# A helical minibinder for RuvA

The starting design is an 87-residue minibinder with three helices. Its target is RuvA from Bacteroidales, a subunit of the Holliday junction branch migration complex.

Target sequence: MIDYISGRLKTLTPTYAVIENSGIGYMVEISLQTYDFLSGKEDCTVYIQRQVNQRDGTEVDYGFSTREERELFKSITGVSGMGASSARMILSALSPSELKETILAEDTGRLKAIKGIGLKSAQRLVLELKDKMGKAEEGEAGILLRTNRNEIVEEATAALVNLGFARTNINKAVQTILKATPEASVEVIIKNALRML

Starting binder: SKAAFNAEFAFQPILLRALVRVITSMIDELGGSDDQPEKARLVAYLNKMVGVLDRLEARVDPDNEYQLEQIRVHREQIRGLKERLAQ

Structure prediction before any mutation:
């Protein structure tokens, strides 16, 4: 079982990447988010999840830029009626932090808006992932599903940097916002920061 | 993660989606109000987002149809938001 591949990024397309390690090229399927993350990189580390098609036994290795994205993929594919295709679609539409926020808010409308996700599937996904994000899941998997604070801050900060605000001013604004609203989402942080900057 | 903090303008549609949703929410909160200072501020943010897209498009491989399409989609979203503010 391969947990991760670290090496030179030899090929990158919207649907797959080839990572070379020690003269071997490893082909992995990726989400659009991972494609965007890998764009412009010469070297990378990609976390692997192998999926097996139960109908024909075909094996596909999926690659993720973070362990967190991989855990969410595994959690989604573990929901009845959800497969790798649905998980890839969800993780192409929502970042790990956006998905966790959506699950915690029980926002089935946001999930239903994703192509191929119906109301029953959205409701089941919320129920089962929210349960796993509670304290029922143990070990690193549970930590990855529950912990979201550093990535939220990093994403909000990156968005504000892209708008041209100075990092020093962003840091002060974000610190103020989190002091008042410790559980603020990425969008709440960005919105409040824009009113202060 | 350091990838999310990369100050270089690698293509990051997740960040643009978050900004589009935030600006949309702020426009919704105006509710047709004639708050011209707030409208001007929102237009300024949308113009900064266009600047980000311009820089991304200049760096994208011209054969990368997916990234070019994502840029076009975001430009259309921003155009639509500007039209809402002009009403």
């Amino acid at each position: 079982m391969i947990d991760y591949i670290s090496g030179r990024l030899k090929t990158l397309t919207p649907t797959y990447a080839v990572i070379e390690n020690s003269g071997i090229g490893y082909m992995v399927e990726i989400s659009l988010q991972t494609y965007d993350f890998l764009s412009g990189k010469e070297d990378c580390t990609v976390y692997i999840q192998r999926q097996v098609n139960q109908r024909d036994g075909t094996e596909v290795d999926y690659g993720f830029s973070t362990r967190e994205e991989r855990e969410l993929f595994k959690s989604i594919t573990g929901v009845s009626g959800m497969g790798a295709s649905s998980a890839r679609m969800i993780l192409s539409a929502l970042s790990p932090s956006e998905l966790k926020e959506t699950i915690l808010a029980e926002d089935t409308g946001r999930l239903k808006a994703i192509k191929g996700i119906g109301l029953k599937s959205a409701q089941r996904l919320v129920l089962e992932l929210k349960d796993k994000m509670g304290k029922a899941e143990e070990g690193e998997a549970g930590i990855l599903l529950r912990t979201n604070r550093n990535e939220i801050v990093e994403e909000a900060t990156a968005a504000l940097v892209n708008l041209g605000f100075a990092r020093t001013n962003i840091n002060k604004a974000v610190q103020t916002i989190l002091k008042a609203t410790p559980e603020a989402s990425v969008e709440v942080i960005i919105k409040n920061a824009l009113r202060m900057l | 993660s350091k990838a999310a903090f990369n100050a270089e303008f690698a293509f990051q549609p997740i960040l643009l989606r978050a900004l589009v949703r935030v600006i949309t929410s702020m426009i919704d909160e105006l509710g047709g109000s004639d708050d011209q200072p707030e409208k001007a501020r929102l237009v300024a943010y949308l113009n900064k987002m266009v600047g980000v897209l311009d820089r991304l498009e200049a760096r994208v491989d011209p054969d990368n149809e997916y990234q070019l399409e994502q840029i076009r989609v975001h430009r259309e979203q921003i155009r639509g938001l500007k039209e809402r503010l002009a009403q």

All structures here, and all gains, losses and unchanged outcomes, are computational estimates rather than measurements.

Helix 1 makes most of the contact. Its L15, L19 and V22 lie along a largely nonpolar surface that includes target A158, A159, L163 and I190, while R17, R21 and E29 form salt bridges nearby. Helix 2 adds Y45, K48 and V52, and helix 3 contributes Y66. Each variant is built on the running best, initially this design, and compared with it. Mutations always refer to the binder.

## Helix 1 and the surface around target L163

What does F11L/L19F/E29L, all in helix 1, do? It is predicted to impair binding severely, and no reliable pose emerges. F11 has no steady contact to lose, but L19 normally rests against target A159 and L163, and E29 pairs with target K191 and R195. A ring may fit poorly in the leucine's place, and L29 cannot form salt bridges. Either could contribute.

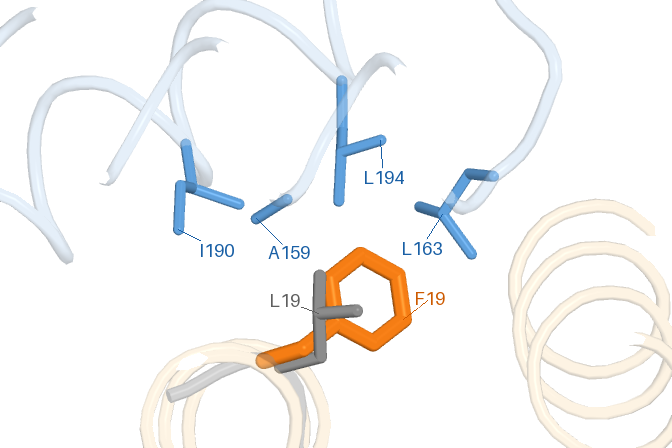
L19F beside target A159, L163, I190 and L194, with the old side chain gray, the new one orange and target residues blue. The close-ups each come from a single predicted structure, whose polar contacts are dashed; the discussion ignores those that don't recur across predictions.

How does P13M/L15D/A86S compare? It is predicted to be harmless, without improving on the start. L15 lies against target E155 and A158; in a shifted pose, D15 meets target A158 and A159 and hydrogen-bonds to target N162. That bond may offset the loss of a hydrophobic side chain. Neither M13 nor S86, in helix 3, makes steady contact.

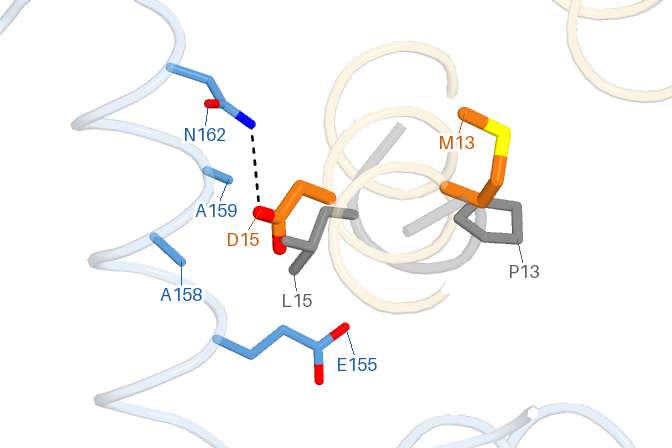
L15D and P13M with target E155, A158, A159 and N162.

What about A3Y/L19K/V52M? This variant is expected to be a much weaker binder and has no dependable pose. A3 lies off the interface, and V52 in helix 2 leans on target N162. Lysine at position 19 would bring a charge to nonpolar target A159 and L163, a plausible cost, although the other mutations cannot be excluded.

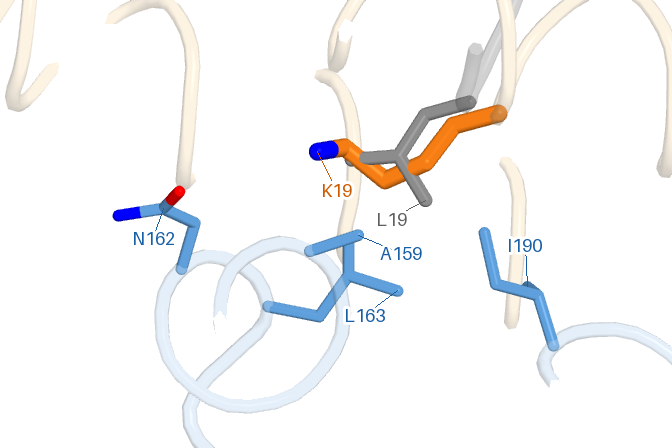
L19K near target A159, N162, L163 and I190.

How does the pair R17L/L19F fare? It is computed to be highly unfavorable, and the binder cannot be placed with confidence. Leucine can make neither R17's salt bridge to target E98 nor its hydrogen bond to the backbone of target A93. L19F now appears in a second large loss, which casts suspicion on the ring without isolating it.

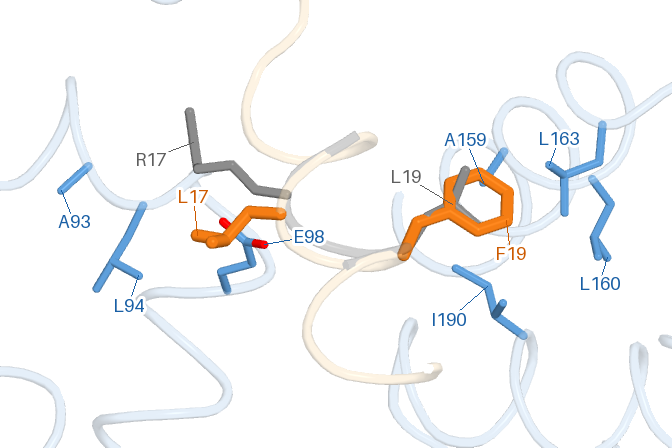
L19F and R17L with target A93, E98, A159 and L163.

What follows from S1R/L19Y/E29K? These mutations are predicted to diminish binding sharply, again leaving the pose unresolved. The terminal S1 has no steady partner. Tyrosine adds bulk and a hydroxyl where L19 packs, while K29 puts a positive charge where glutamate paired with target K191 and R195. Crowding and repulsion are both possible, and the starting design remains the running best.

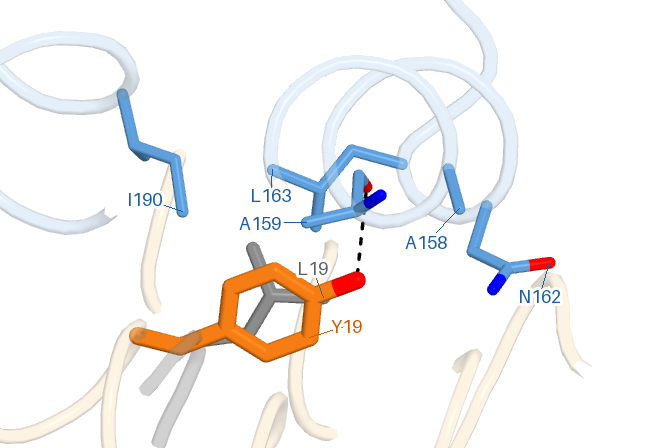
L19Y among target A158, A159, N162, L163 and I190.

## The rim of the interface and helix 2

What happens with A10R/K48A, one mutation each in helices 1 and 2? The pair is predicted to boost binding and becomes the running best. Position 10 makes no steady contact before or after, and A48 touches target L163 as the lysine did. The pose shifts, bringing binder M26 onto target L194, while binder Y45 loses its hydrogen bond to that residue's backbone. The binder may simply sit better, but neither mutation can be credited individually.

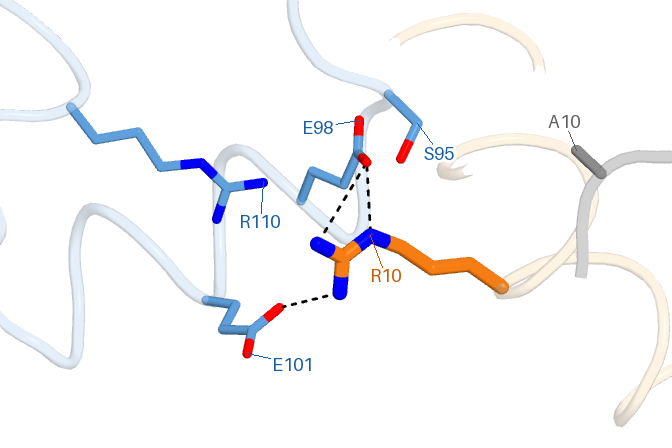
A10R with target S95, E98, E101 and R110.

What is the effect of N6F/A7F, early in helix 1? It is predicted to be harmful. Neither position has a steady target contact, with or without its ring. The binder shifts, and its R55 gains a hydrogen bond to target N162, but two contacts of the running best disappear: F11 with target A158, and Q12 with target N162. The cost therefore seems indirect.

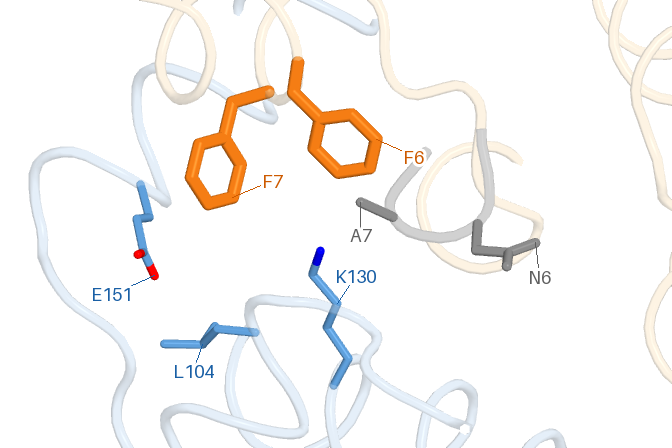
N6F and A7F with target L104, K130 and E151.

Where does R10N/V22A/E29I leave the design? It is expected to be a weaker binder. N10, like R10, has no steady partner. A22 still meets target I190 and K191 but loses valine's contact with target E187. I29 only grazes target K191 and R195, giving up the salt bridge to K191. The pose also shifts, taking binder Y45 off target L163. Thinner packing and the missing charge pair could both matter.

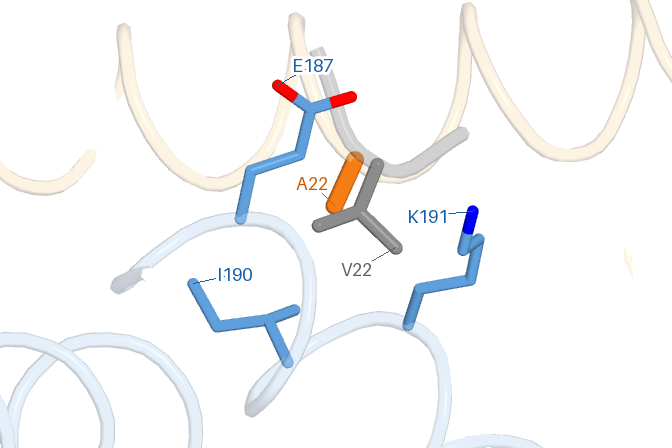
V22A beside target E187, I190 and K191.

What does E38M/A44S/Y45W do in helix 2? It is predicted to improve binding, and all three mutations are carried forward. Positions 38 and 44 stay clear of the target. W45 covers target L163, F165 and L194 just as tyrosine did, and its larger ring may suit this hydrophobic patch. With a shift in pose, binder R41 hydrogen-bonds to the backbone of target L197 and binder M49 reaches target L163. The gain belongs to the set as a whole.

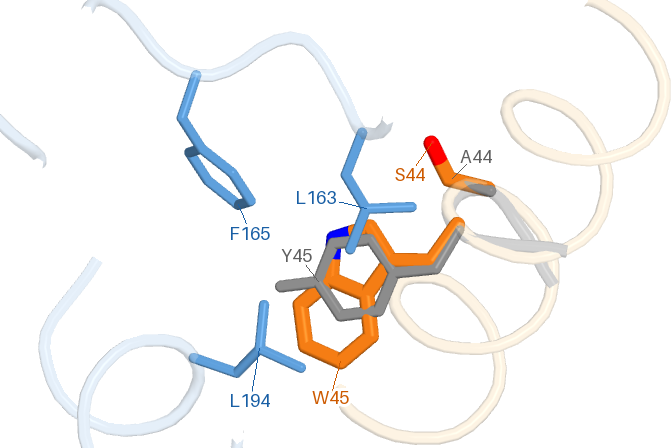
Y45W and A44S with target L163, F165 and L194.

## The face toward target E155, E187 and I190

How does P13Q/I14R/G51A turn out? It is predicted to be helpful and takes over as the running best. I14 only brushes target E155, whereas R14 forms a salt bridge with it, a natural match for an acidic surface. The pose shifts and binder M49 leaves target L163. Q13 and A51 make no steady contact, but replacing proline and glycine may stabilize helices 1 and 2, so the salt bridge need not be the whole explanation.

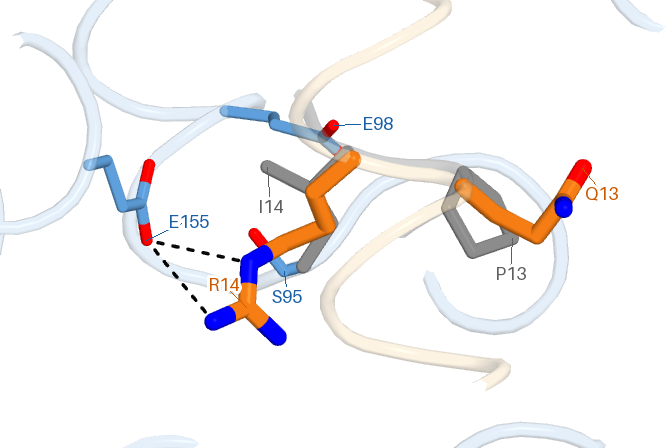
I14R and P13Q with target S95, E98 and E155.

What comes of Q12N/A18Y/L19W? The variant is predicted to impair binding greatly. The shorter N12 loses the hydrogen bond to target N162. Y18 hydrogen-bonds to target E155 and presses on target V186, E187 and I190, which alanine hardly reached. W19 bonds to the backbone of target A159 but loses leucine's contact with target I190. Binder L15 and V52 also lose contacts, suggesting that the large rings disturb the fit around them despite making new bonds.

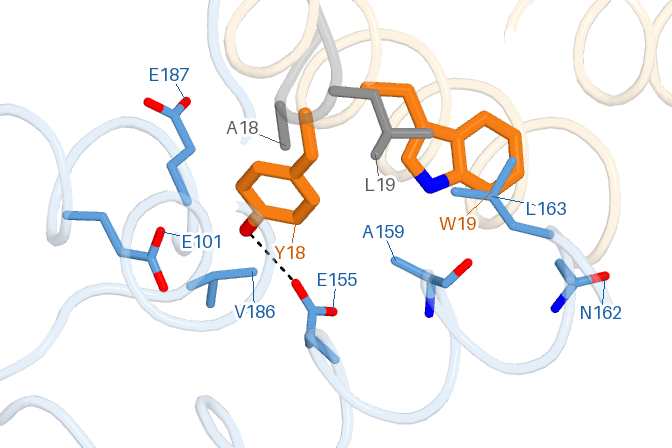
L19W and A18Y with target E155, A159, L163, V186 and E187.

And F11S/V22M? This pair is computed to be strongly unfavorable. Serine gives up F11's packing against target E155 and A158, and binder R14 loses its salt bridge to E155. M22 keeps target I190 and reaches target L194, but leaves target E187 and K191. The ring may help hold this stretch of helix in place, and flexible methionine may be a poor substitute for compact valine.

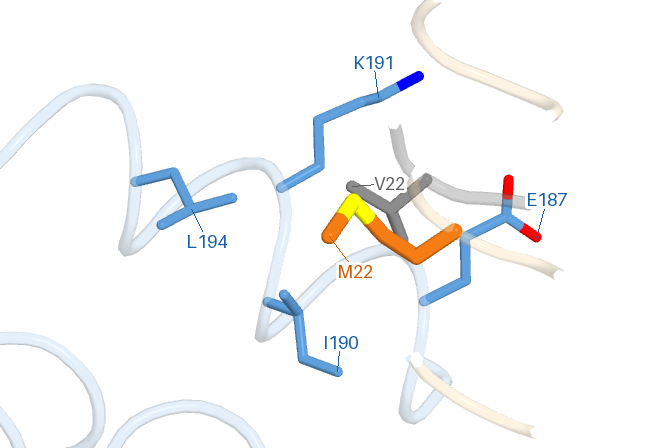
V22M with target E187, I190, K191 and L194.

How does R10K/L19K/R21L perform? It is expected to be a far weaker binder and adopts a different pose. R10 touches target D36 in the running best, but K10 has no steady contact. K19 leaves target L163 and I190 and hydrogen-bonds to target N162, as though its charge were avoiding the nonpolar surface. L21 lands on target I190, without arginine's salt bridge to target E187.

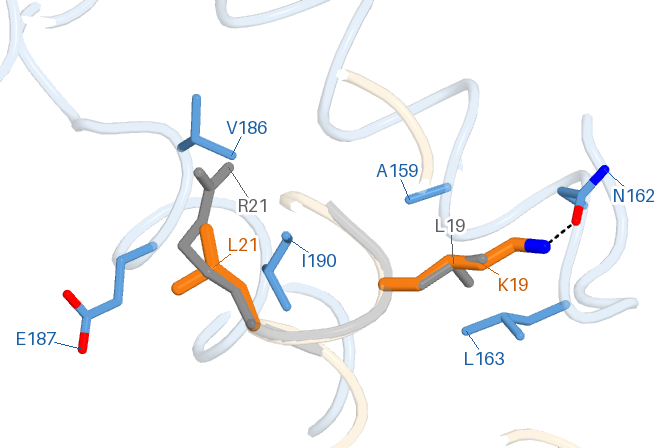
L19K and R21L with target A159, N162, L163, E187 and I190.

What about F11Y/R14Y/V22M? It is predicted to diminish binding substantially. Y11 and M22 keep their predecessors' partners, while Y14 trades the salt bridge to target E155 for a hydrogen bond and packing. As the pose shifts, binder M26 leaves target K191 and binder M49 reaches target L163. These modest changes hardly explain so large a drop, though V22M is common to both variants that replace F11 here.

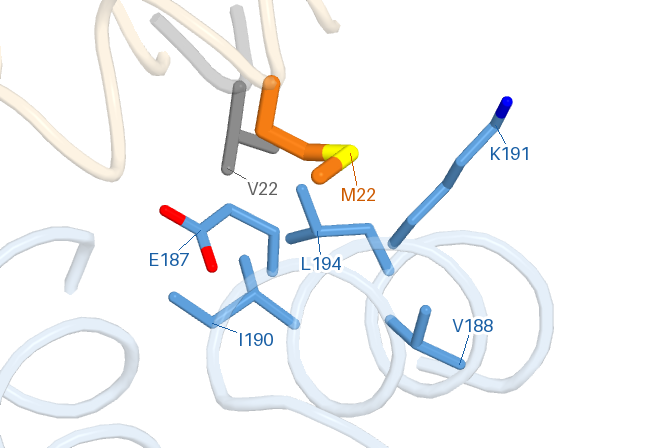
V22M among target E187, V188, I190, K191 and L194.

What does R17L/A18S/R21L change? Predicted binding stays about level, so the running best is kept. The salt bridges from R17 to target E98 and from R21 to target E187 vanish. However, S18 hydrogen-bonds to E187, L21 packs against it, and the positive charge close to target R110 is gone. These effects may cancel. The result also suggests that R17L and R21L are not the main causes of the earlier losses in which each accompanied a mutation of L19.

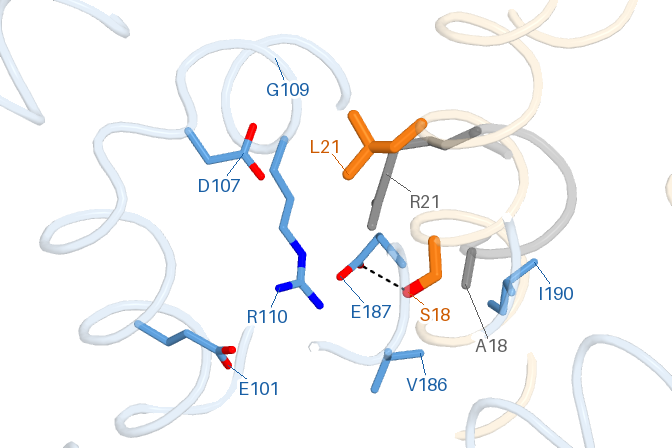
R21L and A18S with target R110, V186, E187 and I190.

## Contacts around target N162 and L163

What is the result of N6A/W45Y/A48K, which restores two starting residues in helix 2? It is predicted to be neutral and is not adopted. Y45 covers target L163, F165 and L194 as tryptophan does, and K48 keeps the contact with L163. Position 6 remains marginal, while binder Q67 gains a hydrogen bond to target D36. In this background, neither W45 nor A48 appears essential, which cautions against crediting them with the earlier gains.

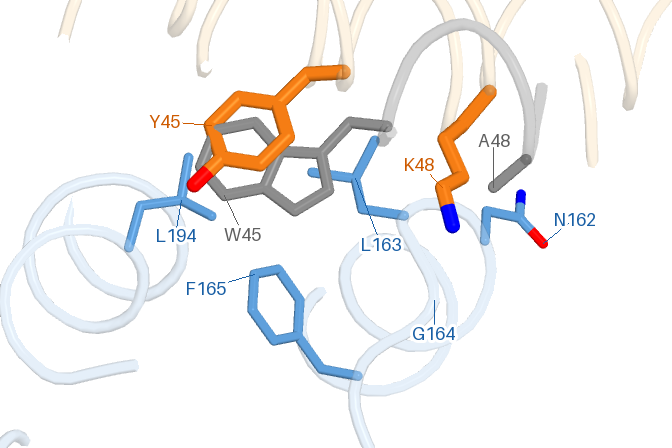
W45Y and A48K with target N162, L163, F165 and L194.

How does A3G/L15F/S25T fare? It is predicted to be very harmful. F15 keeps target A159 and reaches target N162, but loses target E155 and A158. T25 scarcely reaches target K191, to which serine hydrogen-bonds. G3 loses a faint contact with target S39 and may loosen the helix. Since the variant with aspartate at position 15 held its ground, any cost there may come from the ring's bulk.

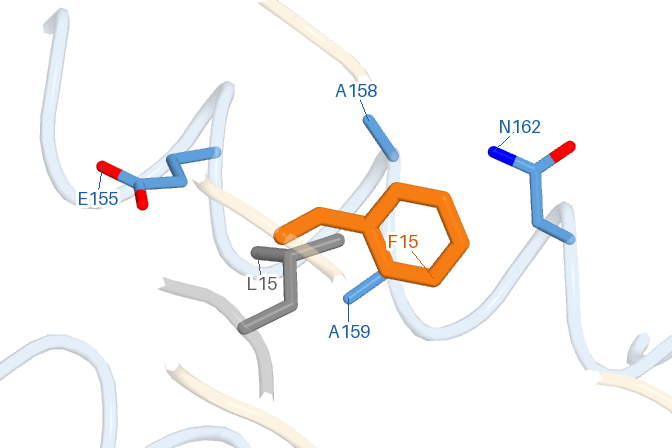
L15F beside target E155, A158, A159 and N162.

## What RuvA wants from a binder

The best design overall carries A10R/P13Q/I14R/E38M/A44S/Y45W/K48A/G51A. It is expected to be a much stronger binder than the start, and its interface is modelled with confidence.

Final binder: SKAAFNAEFRFQQRLLRALVRVITSMIDELGGSDDQPMKARLVSWLNAMVAVLDRLEARVDPDNEYQLEQIRVHREQIRGLKERLAQ

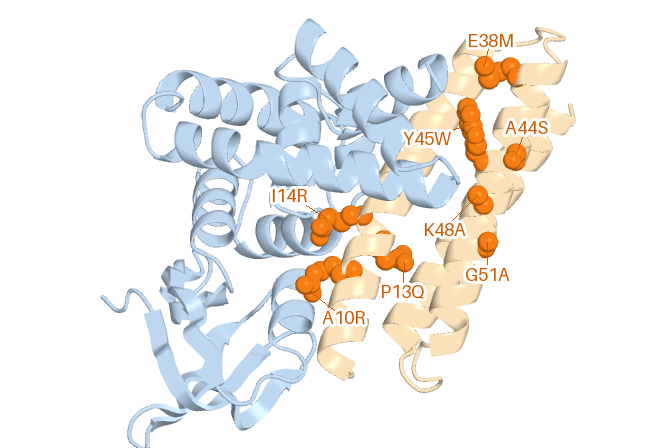
The whole final complex, with the target pale blue, the binder pale orange and side chains that differ from the start as orange spheres.

The predictions favor a helix with moderately sized aliphatic side chains at its center: L19 against target A159, L163 and I190, and V22 against target E187, I190 and K191. Every variant replacing either is predicted to bind less well, although none changes one alone. F11 and L15 extend this packing toward target E155 and A158, with position 15 apparently also accepting aspartate. On helix 2, position 45 suits tyrosine or tryptophan over target L163, F165 and L194, and position 48 takes alanine or lysine.

Around this core, the favored design places R14 by target E155, Q12 by target N162, S25 by target K191, and E29 by target K191 and R195. The arginines at 17 and 21 seem replaceable, at least alongside S18. The predictions argue against rings or lysine at 19, alanine or methionine at 22, added bulk at 15, loss of the negative charge at 29, and paired phenylalanines at 6 and 7, where they find no steady partner.